Editing a helical minibinder against a Streptomyces recombinase family protein

The target was a recombinase family protein from Streptomyces zhihengii, or possibly one domain of it.

Target sequence: MITPGDDYGEGARQDRFGQLHARRRDMLATLNPPTCGFRVVPYALTVHPVAPSATLQRVRAYAAFRGWRVVRDGLWDNGGMDRPDARDGWMEALSLVRNGVADGIVTFDAAAVSALPSEYAAVLDELQNRAGFLAHVPPNWKEGADVAARP

Starting binder, 75 residues: MSSSEERREERRKAREEYLKAFKEFLRKARERFKELVKEYEEDGSGNLEEAMEFFLSYLSSYLFEMREYLRERLR

In silico complex, binder last:
Amino acid sequence: MITPGDDYGEGARQDRFGQLHARRRDMLATLNPPTCGFRVVPYALTVHPVAPSATLQRVRAYAAFRGWRVVRDGLWDNGGMDRPDARDGWMEALSLVRNGVADGIVTFDAAAVSALPSEYAAVLDELQNRAGFLAHVPPNWKEGADVAARP
Amino acid sequence: MSSSEERREERRKAREEYLKAFKEFLRKARERFKELVKEYEEDGSGNLEEAMEFFLSYLSSYLFEMREYLRERLR
Repeated sequence: MITPGDDYGEGARQDRFGQLHARRRDMLATLNPPTCGFRVVPYALTVHPVAPSATLQRVRAYAAFRGWRVVRDGLWDNGGMDRPDARDGWMEALSLVRNGVADGIVTFDAAAVSALPSEYAAVLDELQNRAGFLAHVPPNWKEGADVAARP
Repeated sequence: MSSSEERREERRKAREEYLKAFKEFLRKARERFKELVKEYEEDGSGNLEEAMEFFLSYLSSYLFEMREYLRERLR
């Protein structure tokens, strides 16, 4: 049985990040959504001084596709390769989950979180301790086919 | 002031911002790669090849983000 739509095929790998993605999916799969649906915070990470509006719009579109409520338009950092606990936008997103304002954080991919398995695992630990979740936009998820159809 | 000259200056500044951000990303990426390799070696459950694959995947995601940034800014 396919888990909710966002990580087809990742659970078959036997590497450190493959195991972490399986854990991430299981955390969401075991949660019961509230009556009004899960509440989520879109988050993006970049290295340039301008807000990553295109990435955040894609993340919001995926959240809407999943029937999740977006509780903030989006949070972001331009710290690039900085660890999550050094990022103001990430720490604010995490605080919304810690305070019960949001149920999860949604990013475009794992790169918005960390390239280090230990840091990614720590993020999952923090979210799991609050019965929260992390989700990513699936690699093959289509936002709008008409934009991509032009020759 | 000419709107054509204004647009050229905006494009030049956008290219400058991109190159500066890309150089800084490369500097940080090298530092983080060293941390990744150390983590895999200390864990004993991974290997250098696995660490390289993760790092290459990370670079691909960043490259995608940088291309979207340029597409929006340079039209």

The site lay mostly on three target loops, Thr46 to Val50, Gly80 to Arg83 and Ser114 to Leu116, with helical stretches at Asp15 to Phe17 and Pro117 to Tyr120. Two binder helices faced it. All structures were computed, and every change in binding was predicted rather than measured. Each design was made from, and compared with, the best so far, called the reference.

1. With R32Y/Y40V/F54I, the binder was predicted to hold the target less firmly. Binder Arg32 had formed a salt bridge with target Glu119 and a hydrogen bond to the Met81 backbone, while binder Tyr40 and Phe54 had rested on target Arg16 and Phe17. Tyrosine lacks the charge for that bridge, a plausible cost, but the variant could not be placed reliably.

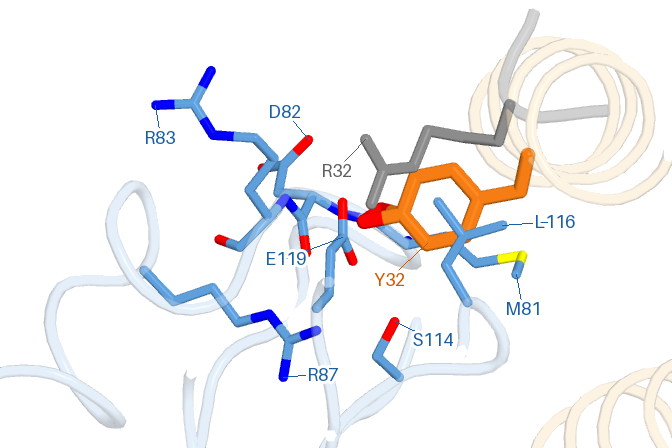
Close-up of R32Y, with the old side chain gray, the new one orange, and target residues including Met81, Leu116 and Glu119 blue. Only one of the repeated predictions is pictured each time, with dashes for its possible hydrogen bonds; the text counts only contacts that most of the models share.

2. Were E17A/D43G/E50V made, recognition of the target was expected to deteriorate. The edits removed possible repulsion between binder Glu50 and target Asp15, but also the salt bridge from binder Asp43 to target Arg16. No trustworthy model of the new contacts emerged.

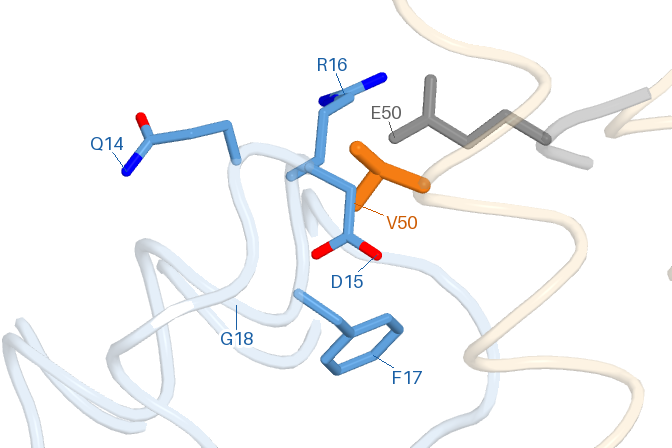
E50V, overlaid on the reference pose, near target Asp15, Arg16 and Phe17.

3. Relative to the reference, E39I/E50K/S61N lowered predicted affinity. Binder Glu39 had paired with target Arg16 and hydrogen-bonded to Ser118, neither of which an isoleucine side chain can do. Binder Ser61 had bonded to target Asp109. The variant's placement was uncertain, leaving the cause open.

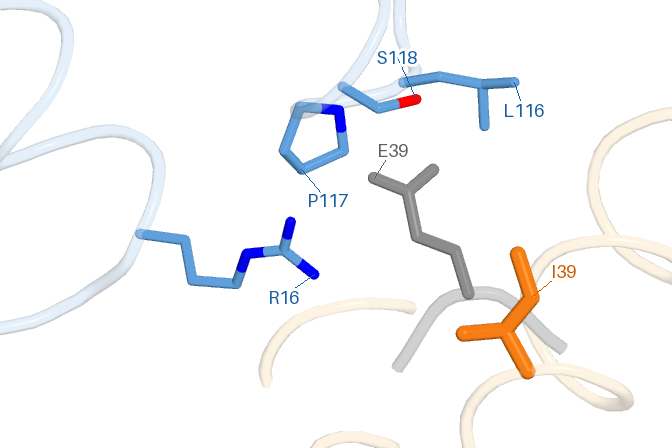
E39I, overlaid on the reference pose, near target Arg16 and Ser118.

4. S4G/N47D/Y62M strengthened predicted binding. Where binder Tyr62 had lain against target Val47, methionine also reached Gly80 and Ala111, suggesting that a flexible nonpolar chain fitted there better than a rigid ring. Binder Asp47 only grazed target Arg13, and binder Gly4 made no lasting contact, though no edit was tested alone. All three were carried into the new reference.

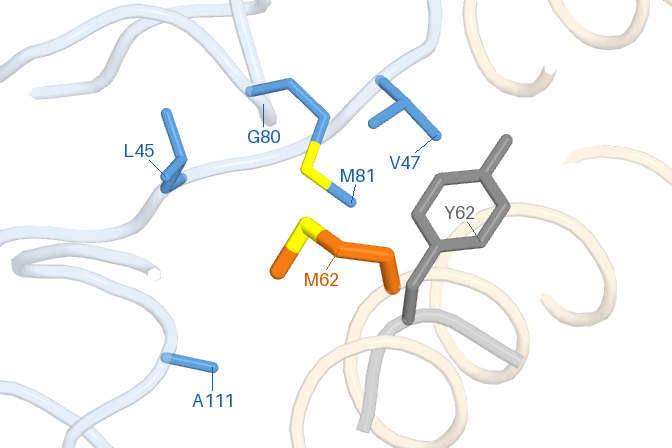
Y62M among target Val47, Gly80 and Ala111.

5. Against the target, F64N/E65Q/Y69W was predicted to perform far better than the reference. On the binder's second helix, Glu65 had contacted target Thr46, His48 and Thr55; glutamine instead bonded to the target's Leu45 backbone and lay against Val50. Binder Trp69 covered target Pro49 and Val50, where tyrosine had covered His48 and Val50, while binder Asn64 made no stable contact. A neutral amide and a broad ring probably suited this largely nonpolar loop. This design, with all three edits, became the reference.

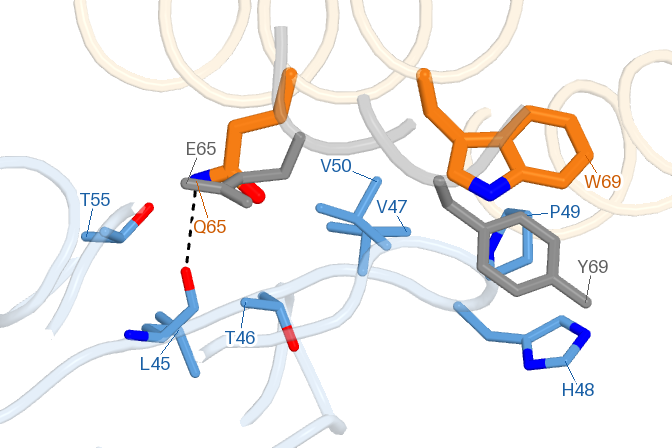
E65Q and Y69W beside target Leu45, His48, Pro49 and Val50.

6. With F25W/E53Q/S61E, the modelled binder held the target less firmly. Binder Trp25 kept phenylalanine's partners, target Val47 and Met81, and binder position 53 stayed out of contact. Binder Glu61, however, replaced serine's hydrogen bond to target Asp109 with a nearby like charge, making repulsion a likely contributor.

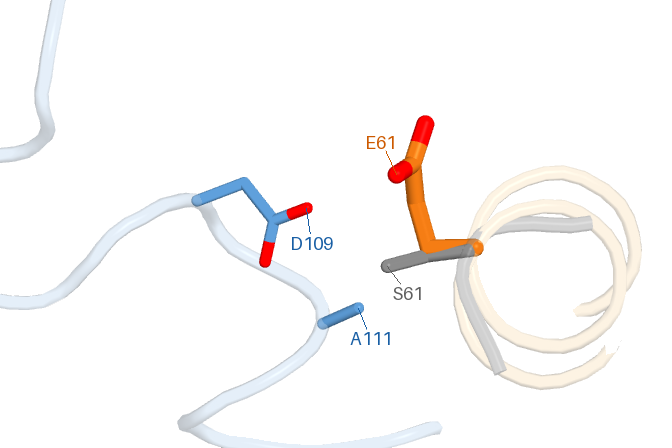
S61E beside target Asp109 and Ala111.

7. Were F22V/Q65E/W69Y made, recognition was expected to deteriorate sharply. Back as glutamate, binder residue 65 lost its bond to the target's Leu45 backbone, although binder Tyr69 still covered target Pro49 and Val50. This supported a role for the amide, which can donate a hydrogen bond as a carboxylate cannot. Binder Phe22 lay outside the interface, but shrinking it may have disturbed the fold.

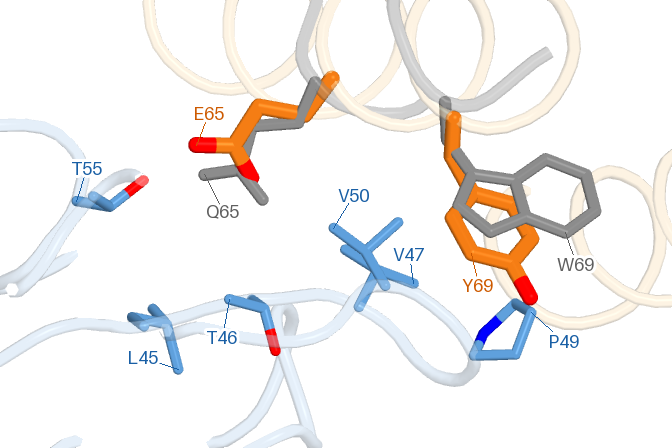
Q65E and W69Y near target Leu45, Pro49 and Val50.

8. Taking the reference as the baseline, L36F/E39N/W69T reduced computed affinity. Binder Phe36 and Asn39 preserved the contacts with target Leu116 and Ser118. Binder Thr69 merely brushed target Pro49 and Val50, so the loss of tryptophan's broad surface was a plausible cause.

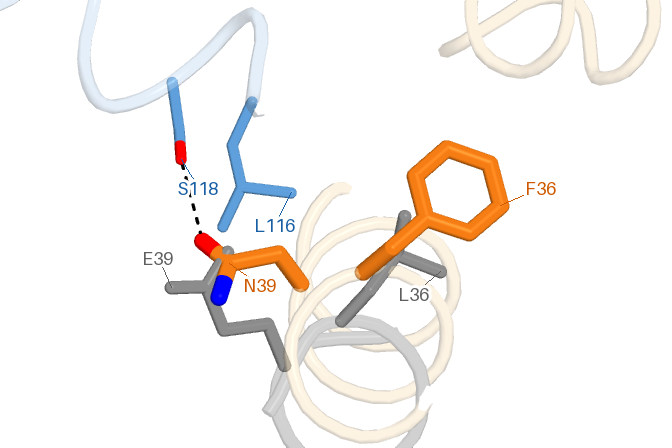
E39N and L36F beside target Leu116 and Ser118.

9. R32I/E50L/F55L weakened predicted binding. Binder Ile32 still touched target Met81 but lacked arginine's backbone bond and its bridge to target Glu119. Binder Leu50 traded glutamate's bonds to the backbone of target Arg16 and Phe17 for nonpolar contact, and binder Leu55 scarcely reached target Ala115, on which phenylalanine had rested. The new packing apparently did not repay these losses.

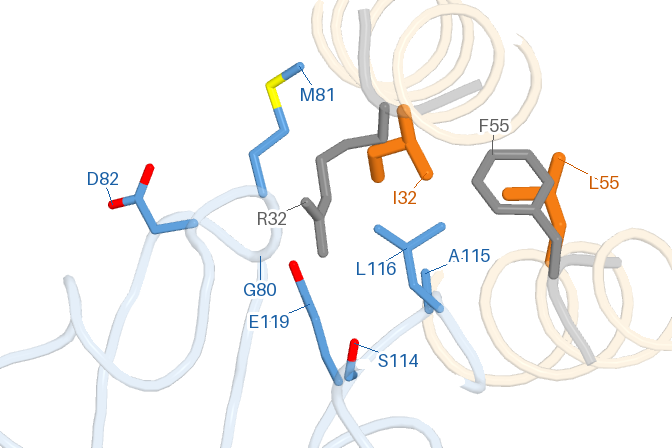
R32I and F55L near target Met81, Ala115 and Glu119.

10. The L36Y/E50D/E53I variant performed worse than the reference in predicted binding. Binder Tyr36 stayed on target Leu116, and binder Ile53 found no partner. Binder Asp50 kept the backbone bond to target Arg16, lost that to Phe17, and sat near the negative Asp15. The shorter acid may have placed its charge less favorably.

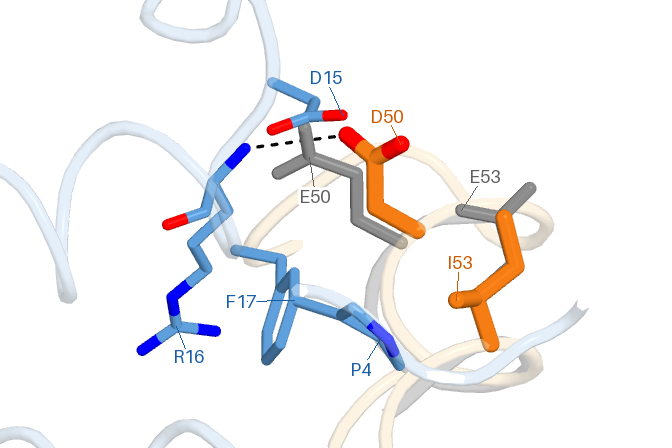
E50D and E53I near target Asp15, Arg16 and Phe17.

11. With A29M/E53P/Q65K, the binder was predicted to hold the target far less firmly. Binder Met29 made fuller contact with target Met81, but binder Lys65 lost glutamine's bond to target Leu45 and only skimmed Val50. Proline, lacking a backbone amide hydrogen, may also have distorted the binder's second helix.

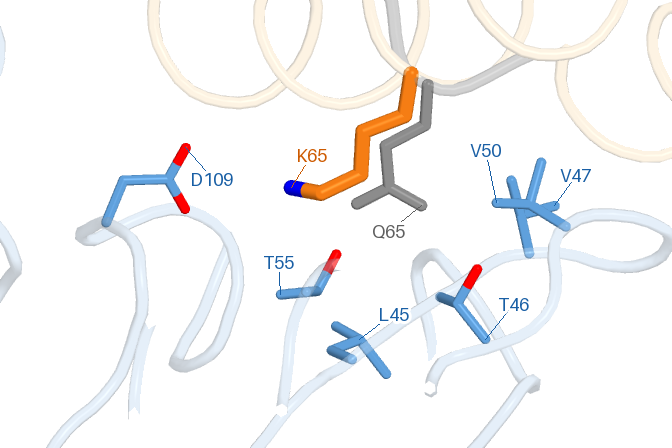
Q65K near target Leu45, Val50 and Thr55.

12. Were E17D/K28V/R32W introduced, recognition was expected to decline steeply. Binder Asp17 lost glutamate's hydrogen bond to target His48, while binder Val28 remained on target Met81. Binder Trp32 bonded to the backbone of target Gly80 instead of Met81 and touched Glu119 without pairing charges. The binder shifted, perhaps to accommodate the ring, and its Phe25 left target Met81.

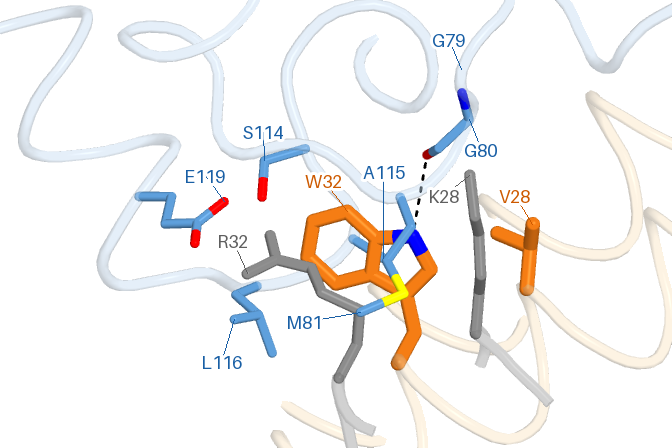
R32W and K28V around target Gly80, Met81 and Glu119.

13. Compared with the reference, A51I/E53M/F55L greatly lowered predicted affinity. Binder Ala51 had fitted against target Pro117, a contact the larger isoleucine failed to keep. Binder Leu55 again hardly reached target Ala115, and binder Met53 made no lasting contact. This patch seemed to depend on shape as well as nonpolar character.

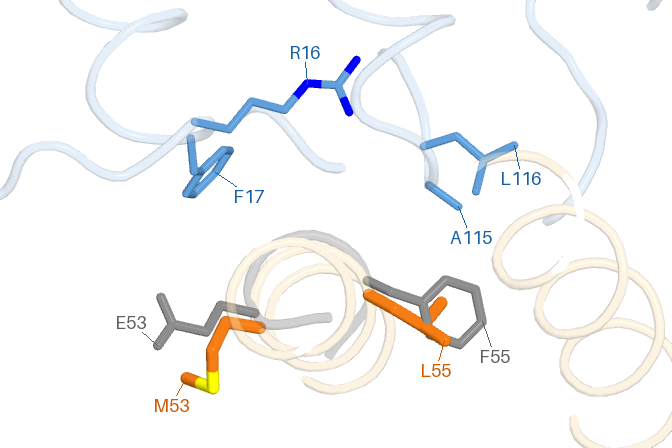
F55L and E53M with target Phe17, Ala115 and Leu116.

14. E53D/F54Y/M62T markedly weakened modelled binding. Binder Phe54 had nestled among target Ala115, Leu116, Pro117 and Tyr120; tyrosine instead met target Phe17 and bonded to His21, perhaps because its hydroxyl needed a polar partner. Binder Thr62 kept target Val47 but lost Leu45 and Ala111, while binder Asp53 stayed clear of the target. Either loss of packing could have mattered.

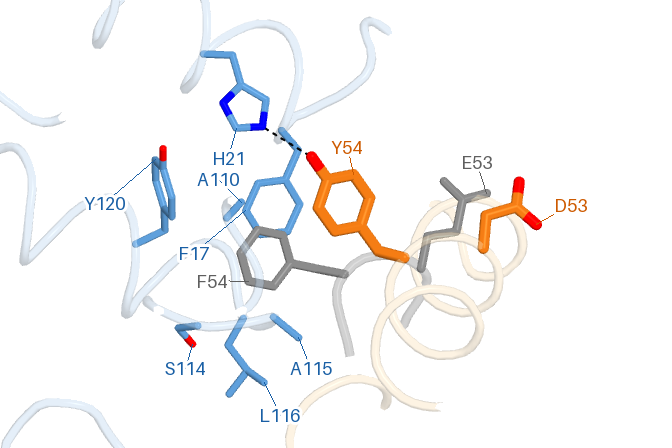
F54Y and E53D with target Phe17, His21, Leu116 and Tyr120.

15. Against the target, A29W/E35W/E39M was predicted to perform far worse than the reference. Binder Trp29 gained packing against target Met81, and replacing binder Glu35 removed a like charge near target Glu119. Yet neither Trp35 nor Met39 of the binder engaged the target. Losing binder Glu39's hydrogen bond to target Ser118 may have contributed, but the contacts did not clearly explain so large a decline.

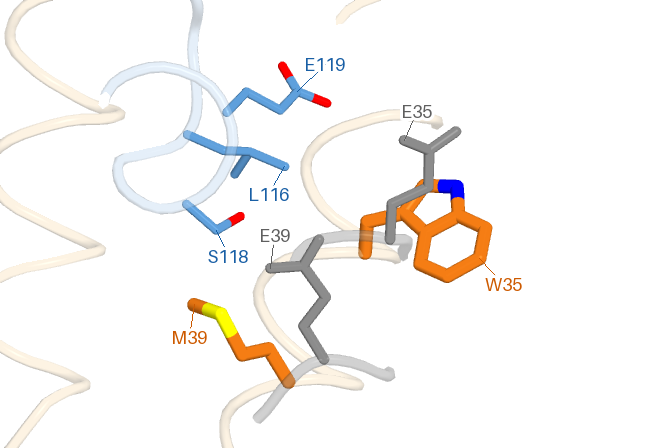
E35W and E39M near target Ser118 and Glu119.

16. With R32Q/E53M/L59M, the binder was expected to hold the target less firmly. Binder Gln32 retained arginine's backbone bond and packing at target Met81, but lost Arg83, Leu116 and the bridge to Glu119. The two new methionines, like their predecessors, made little or no contact. Arginine's charge and reach therefore seemed to matter beyond its hydrogen bond.

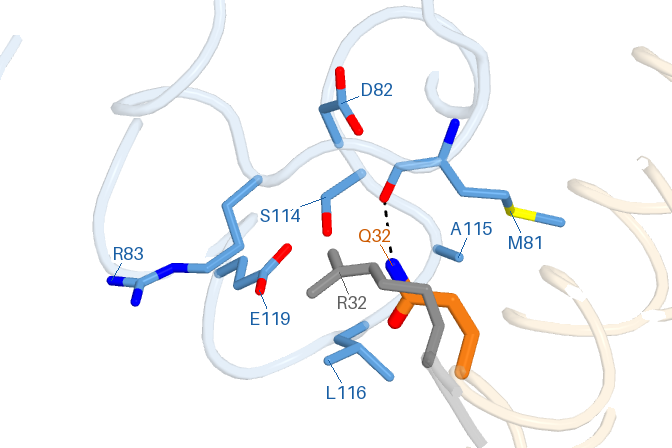
R32Q among target Met81, Arg83, Leu116 and Glu119.

The best design overall was design 5, which carried S4G/N47D/Y62M/F64N/E65Q/Y69W and was predicted to bind far better than the start, with a confidently modelled interface.

Final sequence: MSSGEERREERRKAREEYLKAFKEFLRKARERFKELVKEYEEDGSGDLEEAMEFFLSYLSSMLNQMREWLRERLR

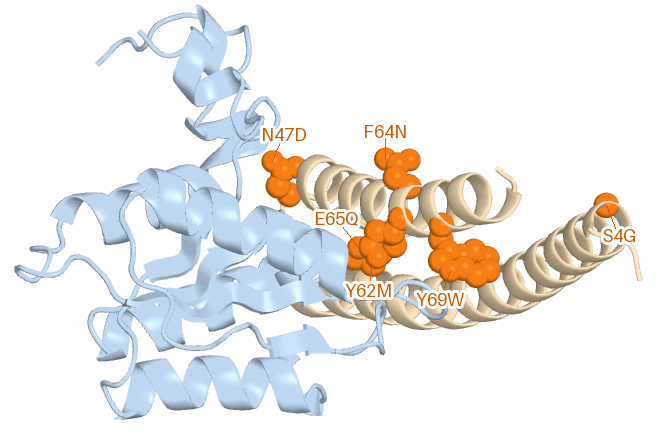
The whole final complex, with the target pale blue, the binder pale orange, and side chains that differ from the start as orange spheres.

Because edits always came in groups, the preferences of single positions remained inferences. Along target Leu45 to Val50, the predictions favored a flexible nonpolar methionine at binder position 62, a hydrogen-bonding glutamine at 65 and a broad tryptophan at 69. Against target Ala115 to Pro117, they favored a small binder Ala51 beside aromatic Phe54 and Phe55. Binder Phe25 and Tyr58 packed against target Met81, although the tyrosine was never varied.

Around this nonpolar center, the predictions favored specific polar pairs: binder Arg32 with target Glu119 and the Met81 backbone, binder Glu17 with target His48, binder Glu39 with target Ser118, binder Glu50 with the backbone of target Arg16 and Phe17, and binder Ser61 with target Asp109. They disfavored binders that removed the positive charge at 32, set an acid beside target Asp109, charged position 65, shortened 55, 62 or 69, added a hydroxyl at 54, or put proline within the second helix.